Client: The target is an acyltransferase from an unclassified Oleiphilus, possibly a single domain of it: MNLLSIDHKKTIKLTITVMRRVCYFPFKFFAFVNFSIRKTLFGSGNALNYLTQIDAEGVIFILCAYGAKIGKNCDIQPGITFHNCKNFKNLLIGNNCHIGKGCFFDLRDSVTVEDNVVISMYSKFVTHIDMTKSVLSDEFPAASAGIRIGSDSYLGIGSTVLMGVELGSKVLVGANSLVNVSVPSNSRVAGTPCKAILSKNTNESL

The starting minibinder is: SEIAEMLRDGFQSPEEIGAIALAEALRDLRRRVAGSSSGARAAMARLVRLFVRFLRLQGFSPEKTERLRRFVES

Predicted complex (target, then binder):
Amino acid sequence: MNLLSIDHKKTIKLTITVMRRVCYFPFKFFAFVNFSIRKTLFGSGNALNYLTQIDAEGVIFILCAYGAKIGKNCDIQPGITFHNCKNFKNLLIGNNCHIGKGCFFDLRDSVTVEDNVVISMYSKFVTHIDMTKSVLSDEFPAASAGIRIGSDSYLGIGSTVLMGVELGSKVLVGANSLVNVSVPSNSRVAGTPCKAILSKNTNESL
Amino acid sequence: SEIAEMLRDGFQSPEEIGAIALAEALRDLRRRVAGSSSGARAAMARLVRLFVRFLRLQGFSPEKTERLRRFVES
């Protein structure tokens, strides 16, 4: 492929990108209006359900418009769901994060994700417990607590993080793990409930 | 025209061009509802306020936001 052919393809791609941004701007406005109307007239649950029907750029905009803090250079995949919130002030995401498809965020309390965190698909963040309709509520009263994921950490596909957990920096969480306790920096954990993985054996997989 | 003036006055990014197109559509809608019920006019006024808030949240300067608002209401 010669130099002129490469330049021609780059020009076409740039033109398409510009046209997409121009045309998308009105759609972003209509998504914002729809969410705002749903939130005001039909309740937060209706508005939150609407977020599952729009693209990632629209979701990020609406999250930030209603209080979320999301840093630069984040890759936030579609299909992410938010529950137990009337606004997004409880969602804090740092710079250069990846949040995989289908993640679940219970925002009854805060979820804080520091910089350079990779959260794989279908991970779940549960910030509250409420057994009120069960006799168990006598023993386990309703509670909520925040979650924090330290910088440079990795959460494997389908991992679950429970209320009050603080992961340190550079933590590796294996696939399908239940993180029910705080984990210090530089740890590698996996399992249900999660247990430390012997990090000195380089042949051990996660 | 007023659109040409906005383009000359620094509305150049894709988002700014998209905002002009959106403002034109909103102006057409406002003009169509101008002779309608007070409820329709009130709903239009709320839509314009949402447009202004949307522009500010997109990072438009106060000057560009006001320019687009005036265009919608012209």
């Amino acid at each position: 492929m010669n130099l002129l052919s490469i330049d021609h393809k780059k020009t076409i791609k740039l033109t398409i990108t510009v046209m997409r941004r121009v045309c998308y701007f009105p759609f972003k406005f209509f998504a914002f209006v729809n969410f705002s109307i749903r939130k005001t007239l039909f309740g937060s649950g209706n508005a939150l359900n609407y977020l599952t029907q729009i693209d990632a750029e629209g979701v990020i905009f609406i999250l930030c418009a209603y209080g979320a803090k999301i840093g630069k250079n984040c890759d936030i995949q579609p299909g992410i769901t938010f529950h137990n919130c009337k606004n997004f002030k409880n969602l804090l995401i740092g710079n250069n994060c990846h949040i995989g498809k289908g993640c679940f965020f219970d925002l009854r309390d805060s979820v804080t994700v520091e910089d350079n965190v990779v959260i794989s698909m279908y991970s779940k963040f549960v910030t509250h417990i409420d057994m009120t309709k069960s006799v168990l509520s006598d023993e386990f009263p309703a509670a909520s607590a925040g979650i924090r994921i330290g910088s440079d950490s990795y959460l494997g596909i389908g991992s679950t993080v429970l209320m009050g957990v603080e992961l340190g920096s550079k933590v590796l969480v294996g696939a399908n793990s239940l993180v029910n306790v705080s984990v210090p920096s530089n740890s590698r954990v996996a399992g249900t409930p999660c247990k430390a993985i012997l990090s000195k054996n380089t042949n051990e997989s996660l | 025209s007023e659109i040409a003036e906005m383009l000359r006055d620094g509305f150049q990014s894709p988002e700014e061009i998209g905002a002009i197109a959106l403002a034109e559509a909103l102006r057409d809608l406002r003009r169509r509802v101008a002779g309608s019920s007070s409820g329709a006019r009130a709903a239009m006024a709320r839509l314009v306020r949402l447009f202004v808030r949307f522009l500010r949240l997109q990072g438009f300067s106060p000057e560009k936001t006001e320019r687009l608002r005036r265009f919608v209401e012209s």

Consultant: All structures and binding effects here are computed predictions, not experimental findings.

Client: What is the expected outcome of L57A relative to the starting design?

Consultant: Binding likely improves. L57, in the binder's third helix, touches the target's F32, F61 and A65; alanine keeps only F61 and A65. The binder's R53 also moves its hydrogen bond from the backbone of A65 to the target's Y66. A smaller side chain may let the helix settle more comfortably. This candidate becomes the template, the best design so far, on which further changes are made.

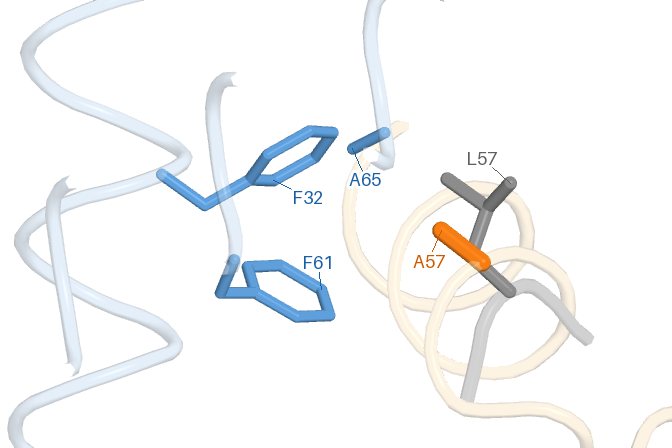
L57A beside F32, F61 and A65, with the old side chain gray, the new one orange and target residues blue. The close-ups each come from a single predicted structure, whose polar contacts are dashed; the description keeps to bonds found in a majority of the models.

Client: Is the R46V candidate a stronger or weaker binder than the template?

Consultant: Stronger, by prediction. R46, also in the third helix, only grazes the target's T40, and valine makes no lasting contact, so the contacts don't explain the gain. R46V joins L57A in the template.

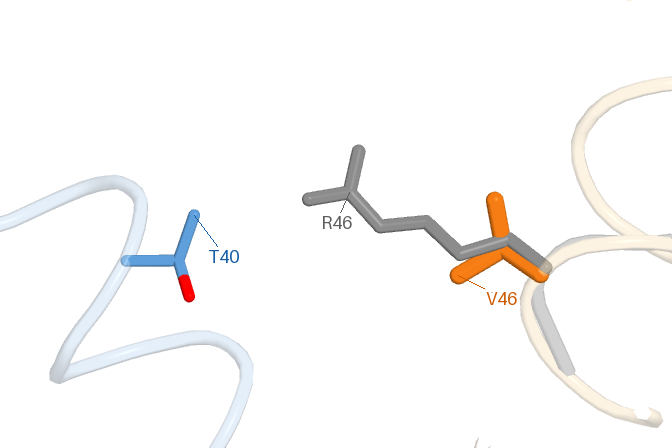
R46V and the target's T40.

Client: Could F60N weaken the interaction?

Consultant: Yes, it likely does. F60, in a binder loop, rests against the target's F25, and asparagine loses that contact. A small polar amide is probably a poor substitute for a ring covering an aromatic surface. The template keeps F60.

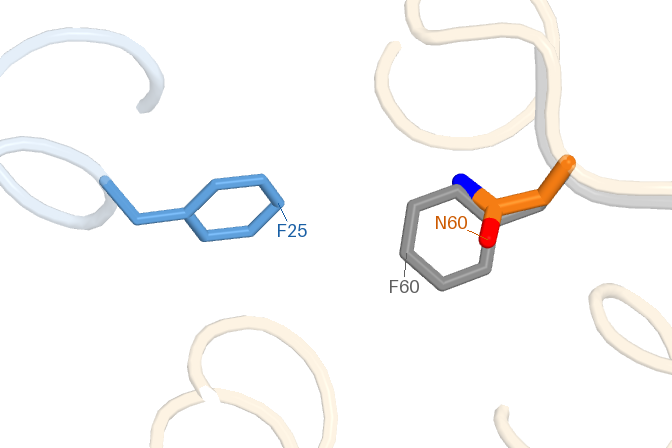
F60N and the target's F25.

Client: Does E15A together with A19E favor or disfavor binding?

Consultant: The pair strongly disfavors it in the prediction. Both sit in the binder's second helix and touch the target's F25, and E15 forms a salt bridge with the target's R21. The candidate has no reliable bound arrangement. Removing the bridge or putting a charge beside F25 could each be responsible, and neither change is kept.

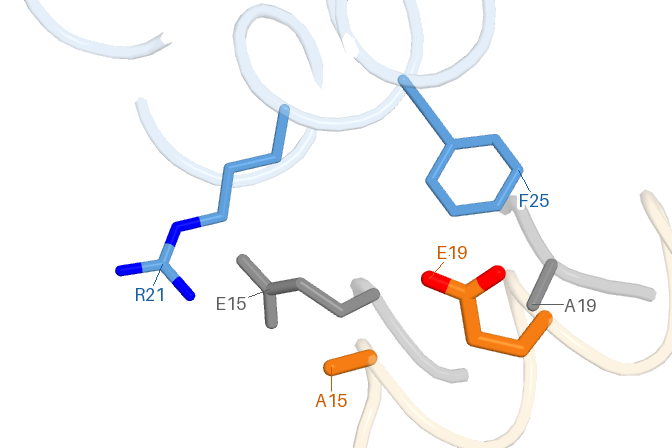
E15A and A19E with the target's R21 and F25.

Client: Is E15Y a gain-of-affinity change?

Consultant: No, predicted affinity falls sharply. Tyrosine still touches the target's R21 and F25 but cannot form glutamate's salt bridge. That suggests contact alone is insufficient here, and the negative charge matters. E15 stays.

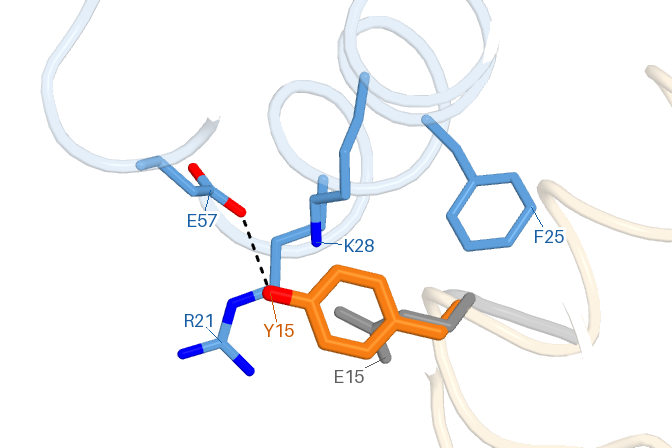
E15Y among the target's R21, F25, K28 and E57.

Client: What do you expect from E15K against the template?

Consultant: Binding is likely much impaired, and the binder can no longer be placed with confidence. Lysine puts a positive charge where glutamate pairs with the target's positive R21, plausibly turning attraction into repulsion. The template is unchanged.

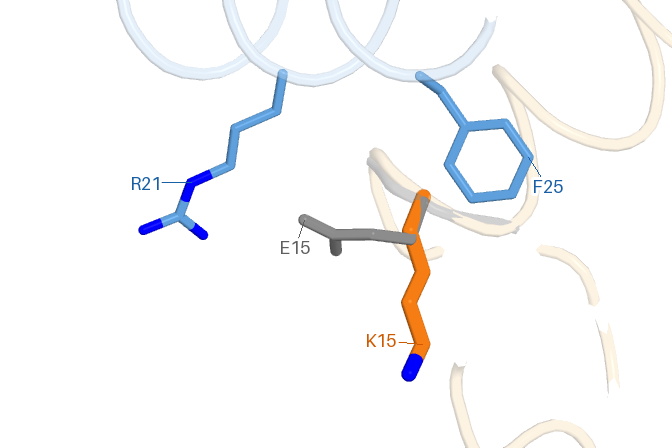
E15K with the target's R21 and F25.

Client: With E15D and R53Q, is the binder stronger or weaker?

Consultant: Weaker, as modelled. D15 preserves the salt bridge to the target's R21 and the contact with F25. Q53 still touches the target's F32 but lacks arginine's hydrogen bond to Y66. The cost could come from that missing bond, aspartate's shorter reach, or both. Neither change is carried forward.

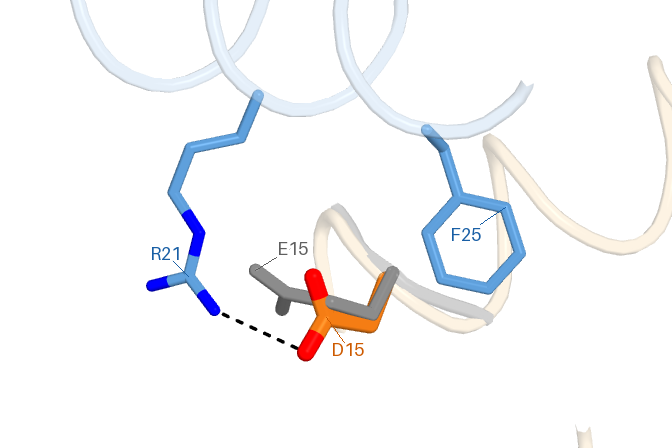
E15D with the target's R21 and F25.

Client: Could L22M with A57L weaken the interaction?

Consultant: Yes, a large loss is predicted, with no dependable binding geometry. L22, in the second helix, lies against the target's F25, P26 and F29, where flexible methionine may fit less well. A57L reverses the earlier favorable change beside the target's F61 and A65. The starting design accommodates that leucine, so methionine may contribute, but it isn't tested alone. Both are dropped.

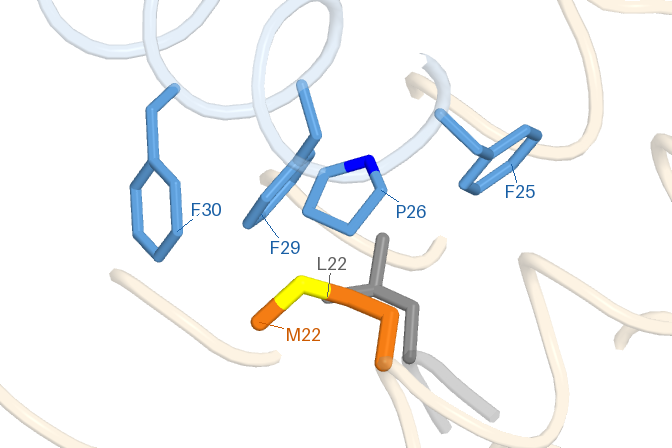
L22M among the target's F25, P26, F29 and F30.

Client: Comment on whether L50I plus F54M favors binding.

Consultant: The pair is predicted to disfavor it heavily. In the third helix, L50 touches the target's V33, and isoleucine adds F29 and F32. F54 nestles among the target's F25, K28, F29, F32 and F61, and methionine loses F32. The binder's F51 also leaves F29, while R53 swings from Y66 back to the backbone of A65. The new contacts apparently can't make up for a rearranged aromatic cluster, though neither change can be singled out. The template stands.

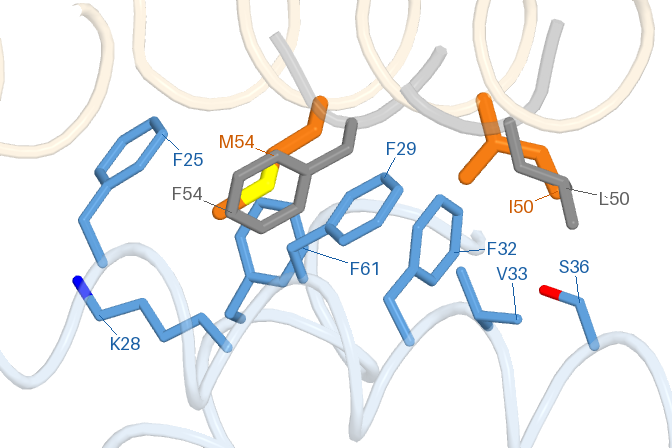
L50I and F54M with the target's F25, K28, F29, F32, V33, S36 and F61.

Client: Does F54R gain affinity?

Consultant: No, computed affinity drops steeply, and no trustworthy complex emerges. Arginine would bring a positive charge into the target's phenylalanine-rich patch, next to the already positive K28. Both features probably count against it, and F54 stays.

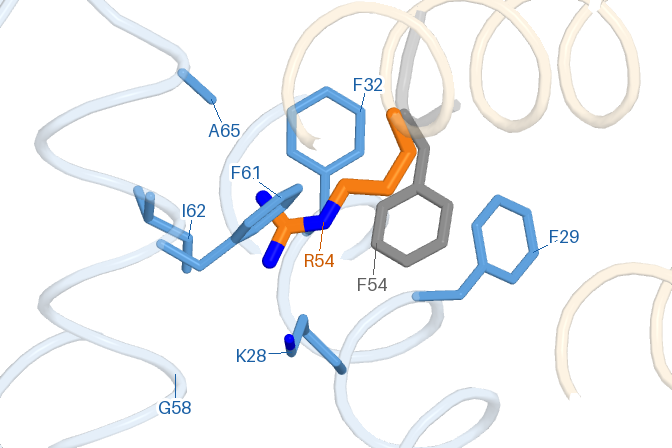
F54R laid onto the earlier design's pose, with the target's K28, F29, F32, G58, F61, I62 and A65.

Client: How should L50F compare with the template?

Consultant: Binding is likely impaired. Phenylalanine keeps leucine's contact with the target's V33 and also reaches S36 and I37. The wider contact doesn't explain the decline; perhaps the ring is too bulky to sit comfortably. L50 remains.

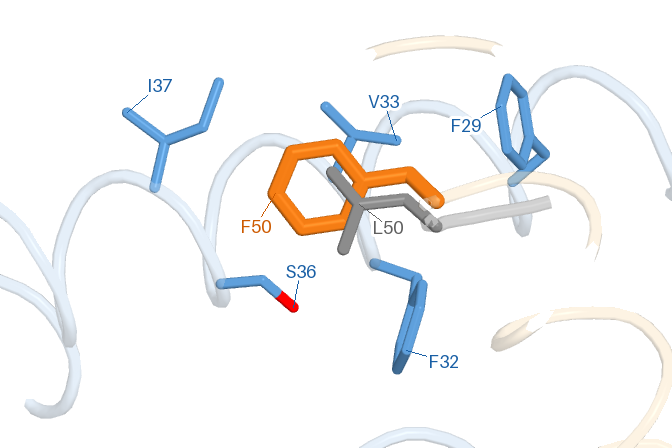
L50F with the target's F29, F32, V33, S36 and I37.

Client: Is the F54Y candidate stronger or weaker?

Consultant: It is expected to be weaker. Tyrosine retains phenylalanine's contacts and adds hydrogen bonds to the target's backbone at F25 and F29. The binder's R53 gains packing against the target's Y66, but the binder's Q58 loses its hydrogen bond to K28. The new bonds may not repay the cost of burying a hydroxyl and disturbing that neighbor. The template keeps F54.

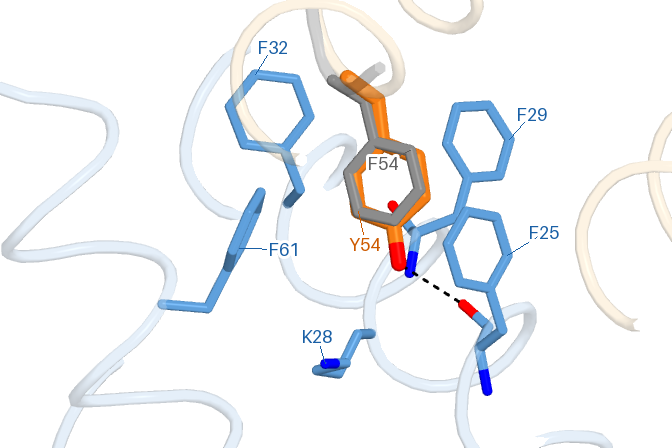
F54Y among the target's F25, K28, F29, F32 and F61.

Client: Might E15D with L47M weaken the interaction?

Consultant: Yes, it likely does. D15 again bridges to the target's R21 and touches F25. M47, in the third helix, meets the target's F29 and V33 just as leucine does. The unchanged contacts offer no explanation. Both candidates containing E15D fare worse, which casts suspicion on the shorter acid without isolating it. Neither change is kept.

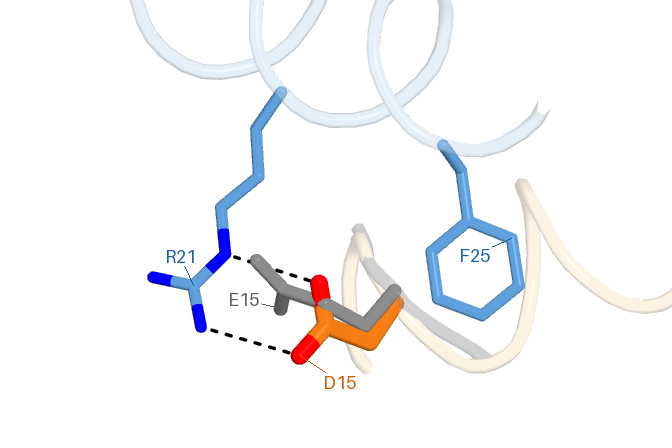
E15D beside the target's R21 and F25.

Client: Do G18A and Q58E together favor or disfavor binding?

Consultant: They favor it in the prediction. G18, in the second helix, only brushes the target's V22 and F25, whereas alanine sits against both, although the binder's I17 loses V22. In the third helix, E58 keeps glutamine's contacts with the target's F25 and F61 and turns the hydrogen bond to K28 into a salt bridge. Snugger packing, alanine's preference for helices and charge pairing could all help, so the credit belongs to the pair. Both enter the template.

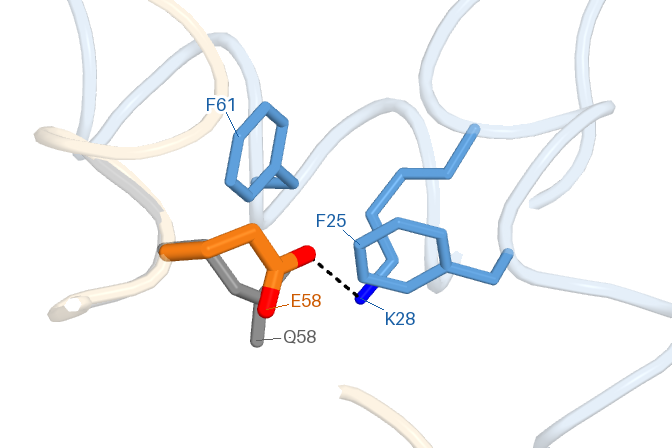
Q58E with the target's F25, K28 and F61.

Client: Does F51R with A57D raise affinity?

Consultant: No, predicted affinity is greatly reduced, and the binder's placement becomes uncertain. In the third helix, F51 contacts the target's F29, and A57 contacts F61 and A65. Each change puts a charge against a nonpolar surface, which is probably costly, though their shares are unknown. Neither is adopted.

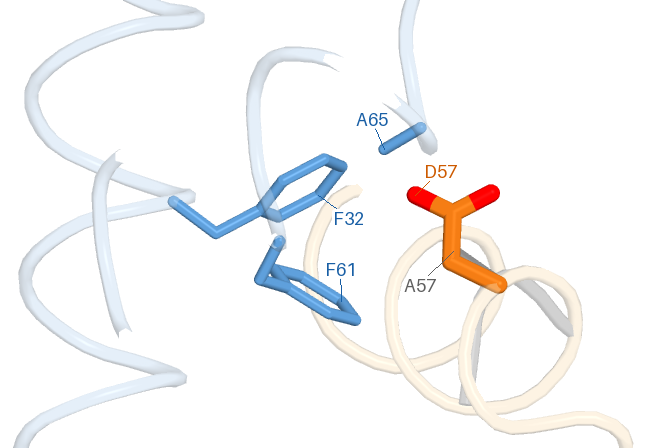
A57D laid onto the earlier design's pose, with the target's F32, F61 and A65.

Client: Which design is best overall?

Consultant: The template carrying G18A, R46V, L57A and Q58E. It is predicted to bind far better than the start, with a confidently modelled interface. Its sequence is: SEIAEMLRDGFQSPEEIAAIALAEALRDLRRRVAGSSSGARAAMAVLVRLFVRFLRAEGFSPEKTERLRRFVES

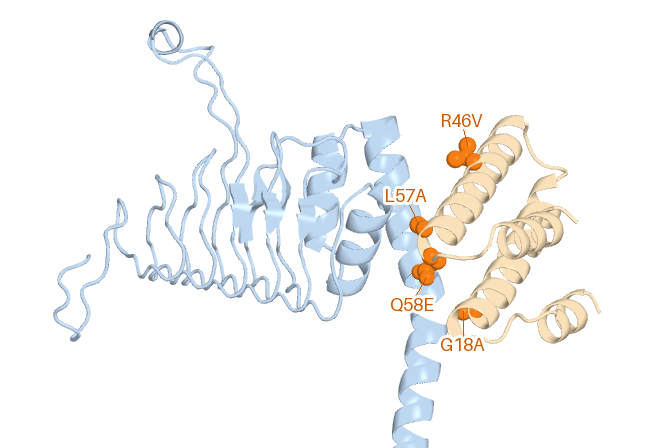
The whole final complex, with the target pale blue, the binder pale orange and side chains that differ from the start as orange spheres.

Client: What does this target want from a binder?

Consultant: The predictions favor nonpolar cover for the target's helical patch of F25, F29, F32 and F61. On the binder, that means phenylalanine at 54 in the center and at 60 against F25, supported by L22, L26, L47, L50 and F51. Small alanines suit 57 and appear in the best design at 18 and 19. Valine is preferred to arginine at 46, for reasons the contacts leave open.

Around that core, the favored design pairs the binder's E15 with the target's R21, E58 with K28, and R53 with Y66. The glutamate at 15 has the clearest support, since the other two are altered only in paired changes.

The predictions argue against losing the acid at 15, placing charged or polar groups at 54 or a polar one at 60, and adding bulk at 50 or 57. Charges at 19, 51 and 57 are suspect too, though seen only in combination. Extra contacts or hydrogen bonds alone don't ensure better predicted binding.